A binder for this site on 7,8-dihydroneopterin aldolase faces a surface of mixed chemistry. Methionine, leucine and aromatic side chains lie among charged and amide groups, mostly on helices, with the target's C-terminal tail alongside. Covering the nonpolar parts also takes water away from their polar neighbors, which then need new hydrogen-bond partners.

Target sequence: MLTIHLHKLLFHAHHGLYEEEKLLGNNFEVDISIKHQPITEKITSLEQTTNYAMVYKLVKQRMQQPTLLLETLAQEICEMILYNFMHAEEVSITIKKLNPPINNFHGSVGITFDLKRSSINPL

Starting nanobody sequence: QLQLVESGGGLVQAGGSMRLSCAASRNIRGYPIGWHRQAPGKQRELVAKIAFLLERYADSVKGRFTISRDNTKNTVYLQMNSLKVEDTAVYYCAAREGSDGTTYWGQGTQVTVSS

Backbone model:
Amino acid sequence: MLTIHLHKLLFHAHHGLYEEEKLLGNNFEVDISIKHQPITEKITSLEQTTNYAMVYKLVKQRMQQPTLLLETLAQEICEMILYNFMHAEEVSITIKKLNPPINNFHGSVGITFDLKRSSINPL
Amino acid sequence: QLQLVESGGGLVQAGGSMRLSCAASRNIRGYPIGWHRQAPGKQRELVAKIAFLLERYADSVKGRFTISRDNTKNTVYLQMNSLKVEDTAVYYCAAREGSDGTTYWGQGTQVTVSS
């Protein structure tokens, strides 16, 4: 079983419901796990696996589009990964907002979204 | 609400070429958008689709049809070459968009290939 990880991807972006978040933005930390279809042959080429550099490009593009809810953002990133990387069977994403505008709050908030290929409708 | 508008269909002789266009009301670059077709009395079938990294074609059109995208115009094109009478159908633009996974369909454009 092959799992590809992208760890601690850092973004500055304008996700959130509050006007401060829309204007000034926040720092986000993203972690992604991609579980592959079962592989029975030796992996010797990029076409046999998932190109994590291209996954990063897709995630970066989506992170640049302001979104009101982190749940929506996470769901859409998982969907886009499954639609674009045919060897991926399951995707898990965790998105953390590192400095939430919550009074007297010390820490981060975040969500994890998991999606299986069986849960998306093919086009 | 995502809207898709097809154009470019019509009558063409076998062996000819035609280009279809699908204008989307907004940018959906990360999600698949493409073309399906339905001949009279048959089920709708995928012709071609394009997403961020993916281009896929039905076996019956490989080498003859090319899908492409102009992101500045939110428009997807289907270039159809070496057309056959069997390509006669209504061609529909279809896309997925957003968190609900809904498929959006255009109204279709008729392509008729005469021998």

All structures and binding effects described here come from computation, not from experiment. Residues are numbered sequentially along each chain, without an antibody numbering scheme. Each round makes one or more replacements in the parent, meaning the best binder so far.

Round 1. If the binder is given p.Phe52His in CDR2, it is predicted to bind the target far worse. The parent's Phe52 rests against target Lys57, Leu58 and Gln61 and makes a backbone hydrogen bond to Asn84, whereas the variant cannot be placed reliably. Histidine is smaller and more polar, so it may be a poor cover for leucine and the hydrocarbon stems of its neighbors. Phe52 stays.

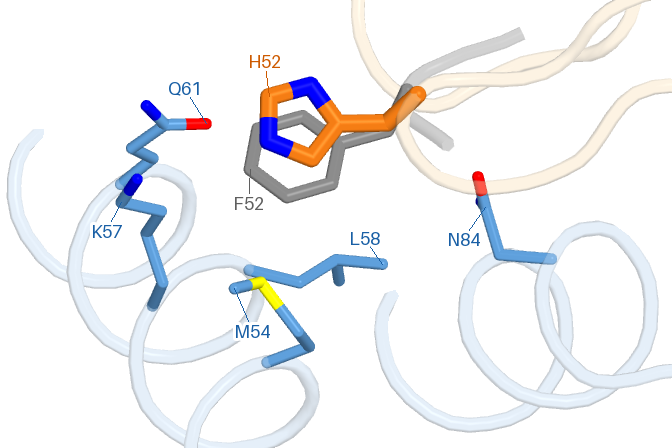
p.Phe52His near target Met54, Lys57, Leu58, Gln61 and Asn84, with the old side chain gray, the new one orange and target residues blue. Here and below, any dashes link polar atoms that lie close in one sampled model; some don't hold up in repeat predictions, and the text doesn't count them.

Round 2. The CDR2 replacement p.Ala51Gln is expected to impair binding severely. Ala51 only grazes target Asn84, and with glutamine no dependable complex emerges. There may be too little room for a longer side chain so close to the binder's backbone bonds with Asn84. The parent is retained.

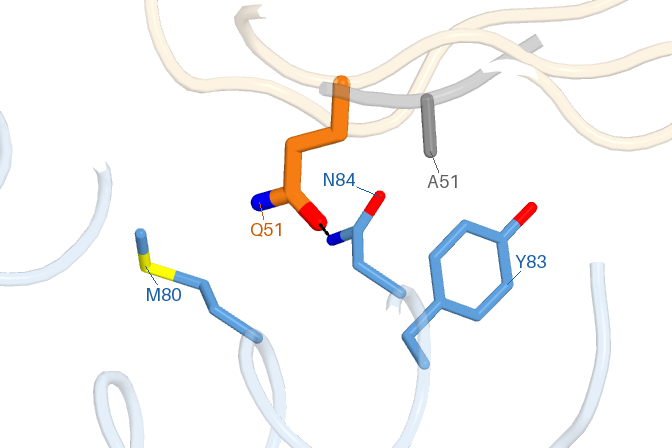
p.Ala51Gln beside target Met80, Tyr83 and Asn84.

Round 3. Combining p.Leu53Ile in CDR2 with p.Gly98Leu in CDR3 is predicted to be highly unfavorable for binding. In the parent, Leu53 leans on target Met54 and Gly98 skims target Glu79. The variant's position is uncertain. Leucine adds bulk and restricts the backbone where glycine does neither, but the effects of the two replacements cannot be separated. The pair is dropped.

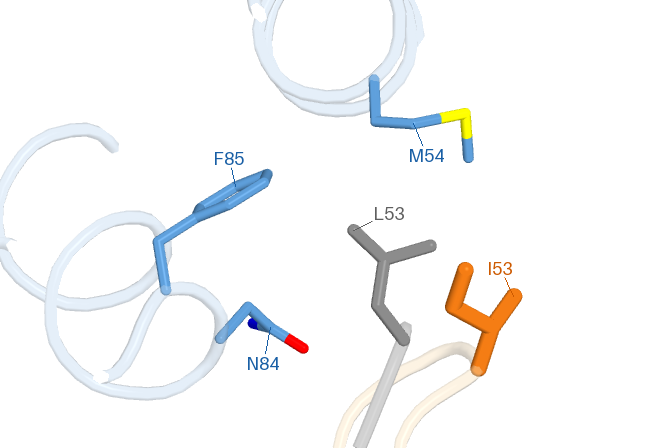
p.Leu53Ile laid onto the parent's pose, with target Met54, Asn84 and Phe85.

Round 4. Let's talk about p.Arg96Gly with p.Thr103Ile, both in CDR3. Together they are expected to hurt binding badly. Arg96 lies against target Tyr83 and Asn121 and hydrogen-bonds to the backbone of Asn121 and Pro122, while Thr103 hardly reaches target Leu123. The variant has no convincing fit. Losing arginine's hold on the tail is a plausible cause, though isoleucine may contribute. Neither is kept.

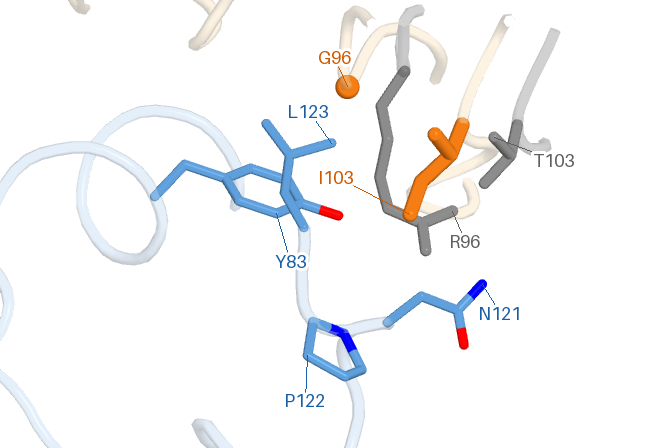
p.Arg96Gly and p.Thr103Ile with target Tyr83, Asn121, Pro122 and Leu123.

Round 5. Given p.Gly30Ser in CDR1 and p.Ser99Leu in CDR3, the binder is predicted to bind far worse. Gly30 makes a backbone hydrogen bond to target Asn84, and Ser99 lightly touches target Gln75 and Glu79. The new contacts cannot be read with confidence. A side chain at position 30 could disturb the backbone bond, or leucine could sit badly among polar groups. The parent stands.

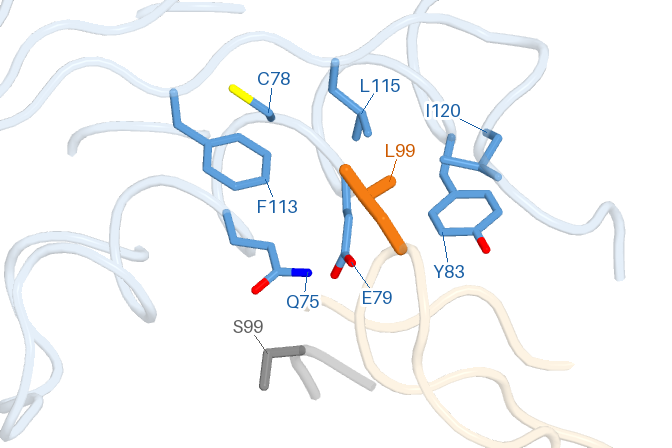
p.Ser99Leu laid onto the parent's pose, with target residues including Gln75, Glu79, Phe113 and Leu115.

Round 6. On its own, p.Arg96Asn is expected to impair binding. No reliable arrangement takes the place of arginine's contacts with target Tyr83, Asn121 and Pro122. Asparagine can donate hydrogen bonds, but it is presumably too short to lie along the tyrosine and also reach the tail's backbone. Arg96 stays.

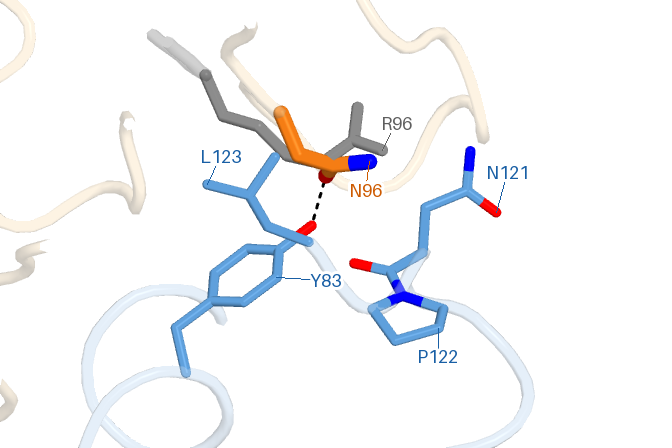
p.Arg96Asn beside target Tyr83 and the tail from Asn121 to Leu123.

Round 7. Pairing p.Lys49Gln in CDR2 with p.Gly98His in CDR3 is computed to be unfavorable for binding. The parent's Lys49 lies against Leu123, the target's last residue, and Gly98 is at the fringe of target Glu79. The variant's placement is unresolved. Lysine's length and positive charge may suit a chain end, and histidine may crowd CDR3, but neither idea is tested alone. Both replacements are discarded.

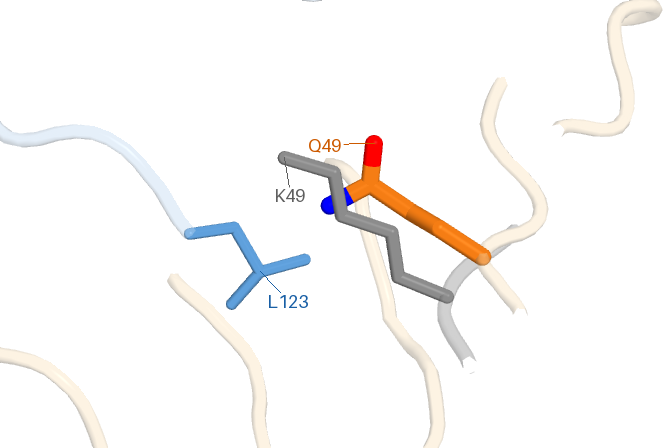
p.Lys49Gln next to target Leu123.

Round 8. Consider p.Tyr31Trp in CDR1 together with p.Gly98His. They are predicted to hurt binding greatly. Tyr31 nestles against target Glu79, Met80 and Tyr83 and hydrogen-bonds to Glu79, serving both kinds of chemistry at this site. The variant yields no trustworthy complex. Tryptophan is bulkier and lacks the hydroxyl, which could matter, although histidine at 98 is also under suspicion. The parent is unchanged.

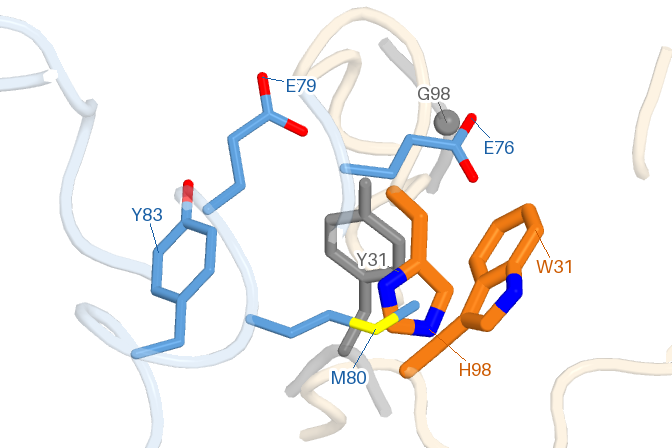
p.Tyr31Trp and p.Gly98His laid onto the parent's pose, with target Glu76, Glu79, Met80 and Tyr83.

Round 9. If the binder receives p.Arg96Ser, it is predicted to bind worse. Arginine's bridge from target Tyr83 to the tail again gives way to an uncertain fit. Serine, asparagine and glycine all lack its reach and charge, which suggests that polarity alone is not enough here. Arg96 is retained.

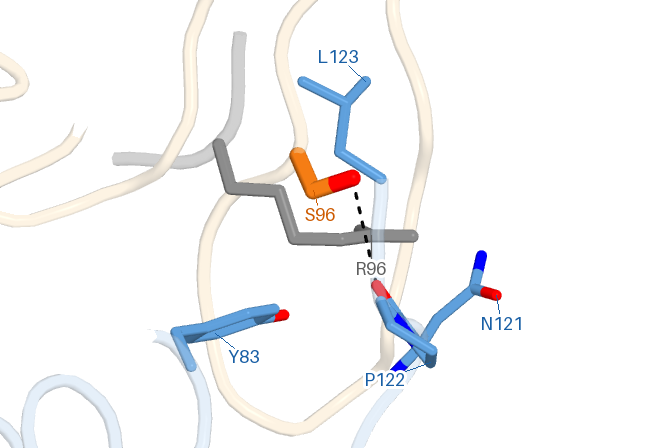
p.Arg96Ser with target Tyr83, Asn121, Pro122 and Leu123.

Round 10. Together, p.Arg29Phe in CDR1 and p.Leu53Ile in CDR2 are computed to improve binding greatly. Where Arg29 packs only against target Gln61, Phe29 meets Leu58, Gln61, Arg62 and Met80. Ile53 keeps the contact with target Met54, adds Asn84 and Phe85, and makes a backbone hydrogen bond to Asn84. Binder Phe52 gives up its contact with Gln61.

The new ring plausibly covers nonpolar surface while removing a positive charge near target Arg62, and isoleucine's branching close to the backbone may fit better beside Phe85. Both positions gain contacts, so neither takes sole credit. Isoleucine is evidently acceptable in this setting, which points toward p.Gly98Leu as the trouble in round 3. This variant becomes the parent.

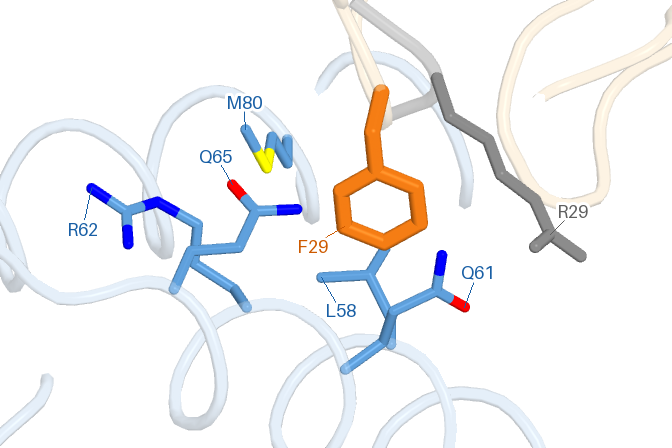
p.Arg29Phe among target Leu58, Gln61, Arg62, Gln65 and Met80.

Round 11. The CDR1 pair p.Gly30Leu and p.Pro32Leu is expected to be strongly unfavorable for binding. In the parent, Gly30 bonds through its backbone to target Asn84, and Pro32 sits against target Tyr83 and Leu123. The variant has no well-defined position. Glycine and proline both have unusual backbone preferences, so exchanging them may reshape the loop that presents Phe29 and Tyr31. Neither replacement is carried forward.

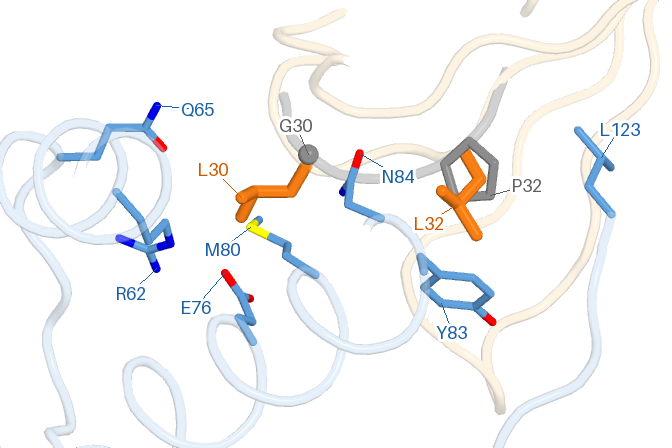
p.Gly30Leu and p.Pro32Leu laid onto the parent's pose, with target residues including Met80, Tyr83, Asn84 and Leu123.

Round 12. Let's talk about p.Glu97Arg in CDR3. It is predicted to help binding. Glu97 has no consistent target contact, and Arg97 only brushes target Glu76. Elsewhere, binder Asn27 gains a hydrogen bond to target Gln65, Tyr31 gains packing with target Glu76, and Phe52 with target Met54, while Ser99 loses its contact with target Ile120.

So faint a direct contact hardly explains the gain. Reversing the charge near the target's acidic Glu76 and Glu79 may ease repulsion and let the loops settle differently. Arg97 joins Phe29 and Ile53 in the parent.

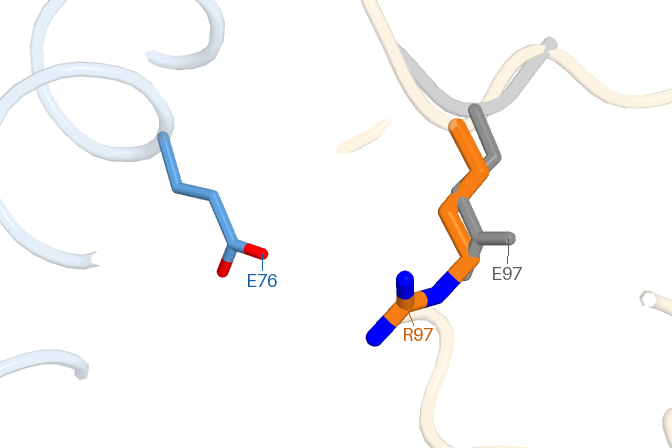
p.Glu97Arg near target Glu76.

Round 13. With p.Phe52Leu, the binder is expected to bind far worse. Phe52 now covers target Met54, Lys57 and Leu58 and keeps its backbone bond to Asn84, but the leucine variant finds no reliable fit. Since leucine is also nonpolar, the size and flat shape of the ring appear to matter as well as its hydrophobicity. Phe52 stays.

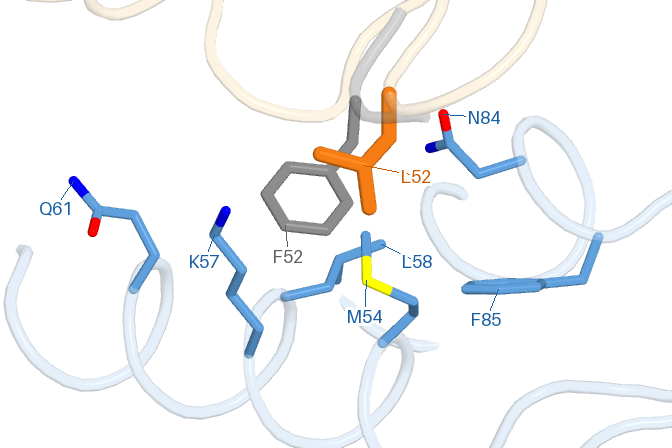
p.Phe52Leu with target Met54, Lys57, Leu58, Gln61, Asn84 and Phe85.

Round 14. In CDR3, p.Ser99Arg is computed to impair binding severely. In the current parent, Ser99 sits against target Glu79 and hydrogen-bonds to it through both backbone and side chain. Arg99 keeps the backbone bond, but its side chain turns to target Leu115, and binder Arg96 loses its bond to the backbone of target Pro122. A short hydroxyl seems to suit the nearby carboxylate better than a long cation, which may also unsettle the loop. The replacement is dropped.

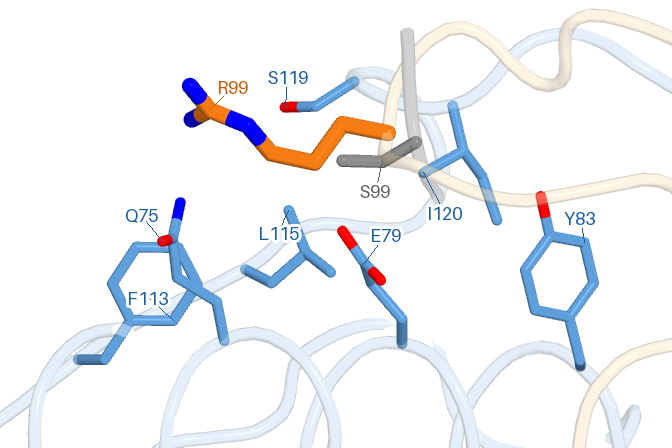
p.Ser99Arg with target residues including Glu79, Tyr83, Phe113 and Leu115.

Round 15. Combining p.Leu54His in CDR2 with p.Ser99Arg is predicted to be highly unfavorable for binding. Binder Leu54 makes a backbone hydrogen bond to target Asn84, whereas His54 has no lasting contact. Arg99 reaches target Phe113 and Leu115 but again holds Glu79 only through its backbone. Binder Asn27 switches its hydrogen bond from target Gln65 to Glu76, and target Leu123 loses both its packing with Pro32 and its backbone bond with Lys49.

The added packing apparently cannot repay these losses. Because Arg99 alone already carries a large predicted cost, histidine's share is unclear. The parent stands.

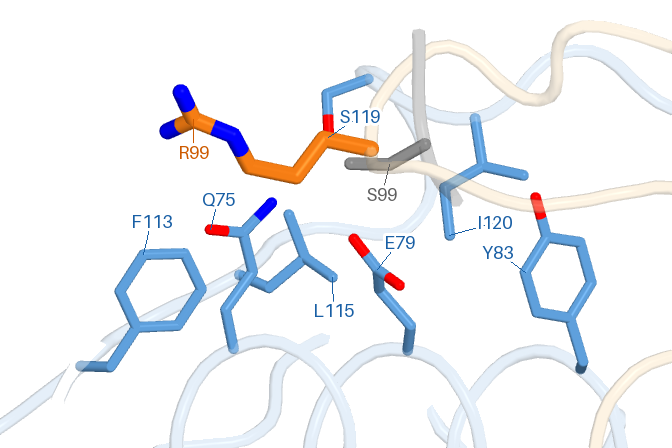
p.Ser99Arg in the round 15 variant, with target residues including Glu79, Phe113 and Leu115.

Round 16. Now take p.Gly30Leu alone. It is expected to hurt binding badly. The parent's backbone bond from Gly30 to target Asn84 gives way to a complex too uncertain to interpret, even with Pro32 intact. This replacement could therefore account for round 11 by itself. Along with the serine variant in round 5, it suggests that the position needs glycine's small size or backbone freedom. Gly30 stays.

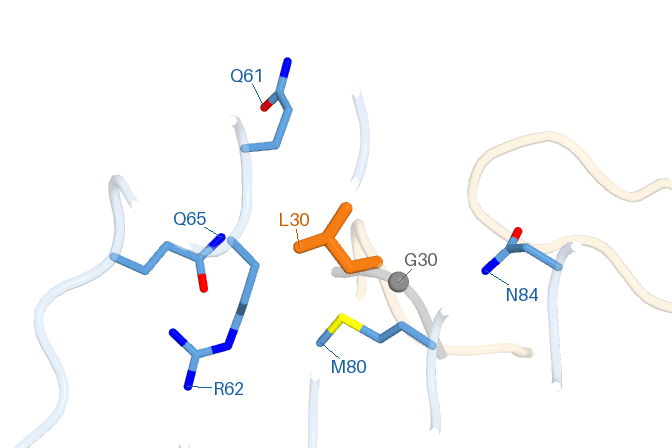
p.Gly30Leu among target Gln61, Arg62, Gln65, Met80 and Asn84.

Round 17. If the binder is given p.Ser99Arg and p.Gly101Arg in CDR3, it is predicted to bind worse. Arg99 trades serine's hydrogen bonds for a salt bridge with target Glu79 and lies against Glu79 and Leu115. Arg101 packs and hydrogen-bonds with target Asn121, which Gly101 scarcely touches. However, binder Arg96 comes away from target Tyr83. The new contacts look attractive, but they seem to be worth less than those they displace. The pair is not kept.

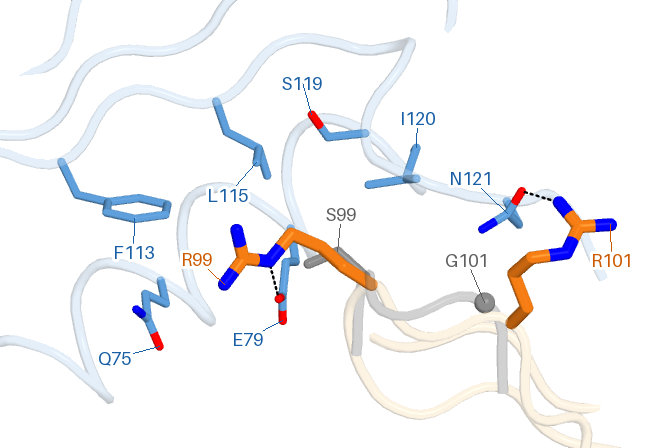
p.Ser99Arg and p.Gly101Arg with target residues including Glu79, Leu115 and Asn121.

Round 18. The replacement p.Phe52Asn is expected to impair binding greatly. Asn52 keeps the contact with target Leu58 and the backbone bond to Asn84, and adds packing and a side-chain hydrogen bond with Asn84, but no longer covers Met54 or Lys57. Binder Ala51 and Leu54 gain packing with target Tyr83 and Asn84, respectively. Meanwhile, Gly30 loses its bond to target Asn84, Tyr31 its contact with target Met80, and Lys49 its bond to the backbone of target Leu123. As with histidine and leucine, the likely problem is the absence of a broad nonpolar ring. Phe52 is retained.

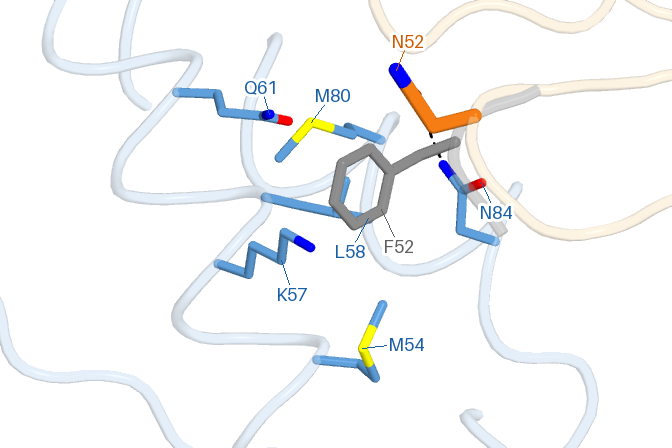
p.Phe52Asn with target Met54, Lys57, Leu58, Gln61, Met80 and Asn84.

The best design overall comes from round 12 and carries p.Arg29Phe, p.Leu53Ile and p.Glu97Arg. It is predicted to bind far better than the starting nanobody, and its interface is modelled with confidence.

Final nanobody sequence: QLQLVESGGGLVQAGGSMRLSCAASRNIFGYPIGWHRQAPGKQRELVAKIAFILERYADSVKGRFTISRDNTKNTVYLQMNSLKVEDTAVYYCAARRGSDGTTYWGQGTQVTVSS

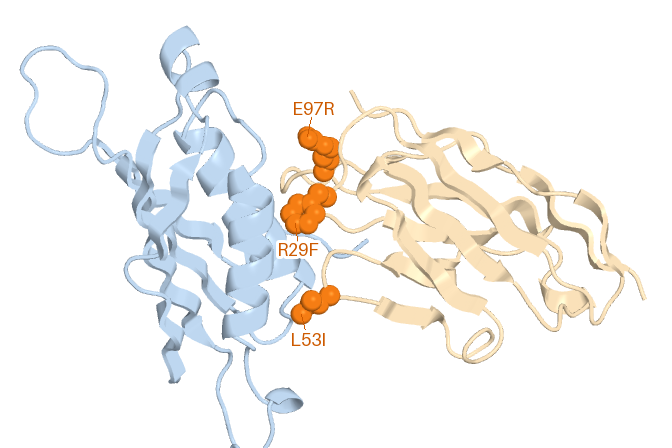
The whole final complex, with the target pale blue, the binder pale orange and the side chains from p.Arg29Phe, p.Leu53Ile and p.Glu97Arg as orange spheres.

The predictions favor a binder that covers the target's helices with well-fitted nonpolar side chains: Phe29 against Gln61, Arg62 and Met80, Phe52 against Met54, Lys57 and Leu58, and Ile53 against Met54 and Phe85. Beside this packing, target Asn84 takes backbone hydrogen bonds from binder positions 30, 52, 53 and 54, so loop shape appears to matter too. Glycine at 30 and a small residue at 51 are preferred.

On the acidic side, the models favor the hydroxyls of Tyr31 and Ser99 as partners for target Glu79, with arginine in place of glutamate at nearby position 97. Gly98 bonds through its backbone to target Tyr83, and Asn27 bonds to target Gln65. The long Arg96 links target Tyr83 to the tail, where Pro32, Lys49 and framework His36 gather around target Leu123.

The predictions disfavor smaller or more polar residues at 52, short ones at 96, added bulk at 30 or 51, and arginine at 99. Bulk at 98 also looks risky, although it appears only in paired replacements. A new hydrogen bond or salt bridge is not expected to help here if it costs the established contacts with Glu79, Tyr83, Asn84 or the tail.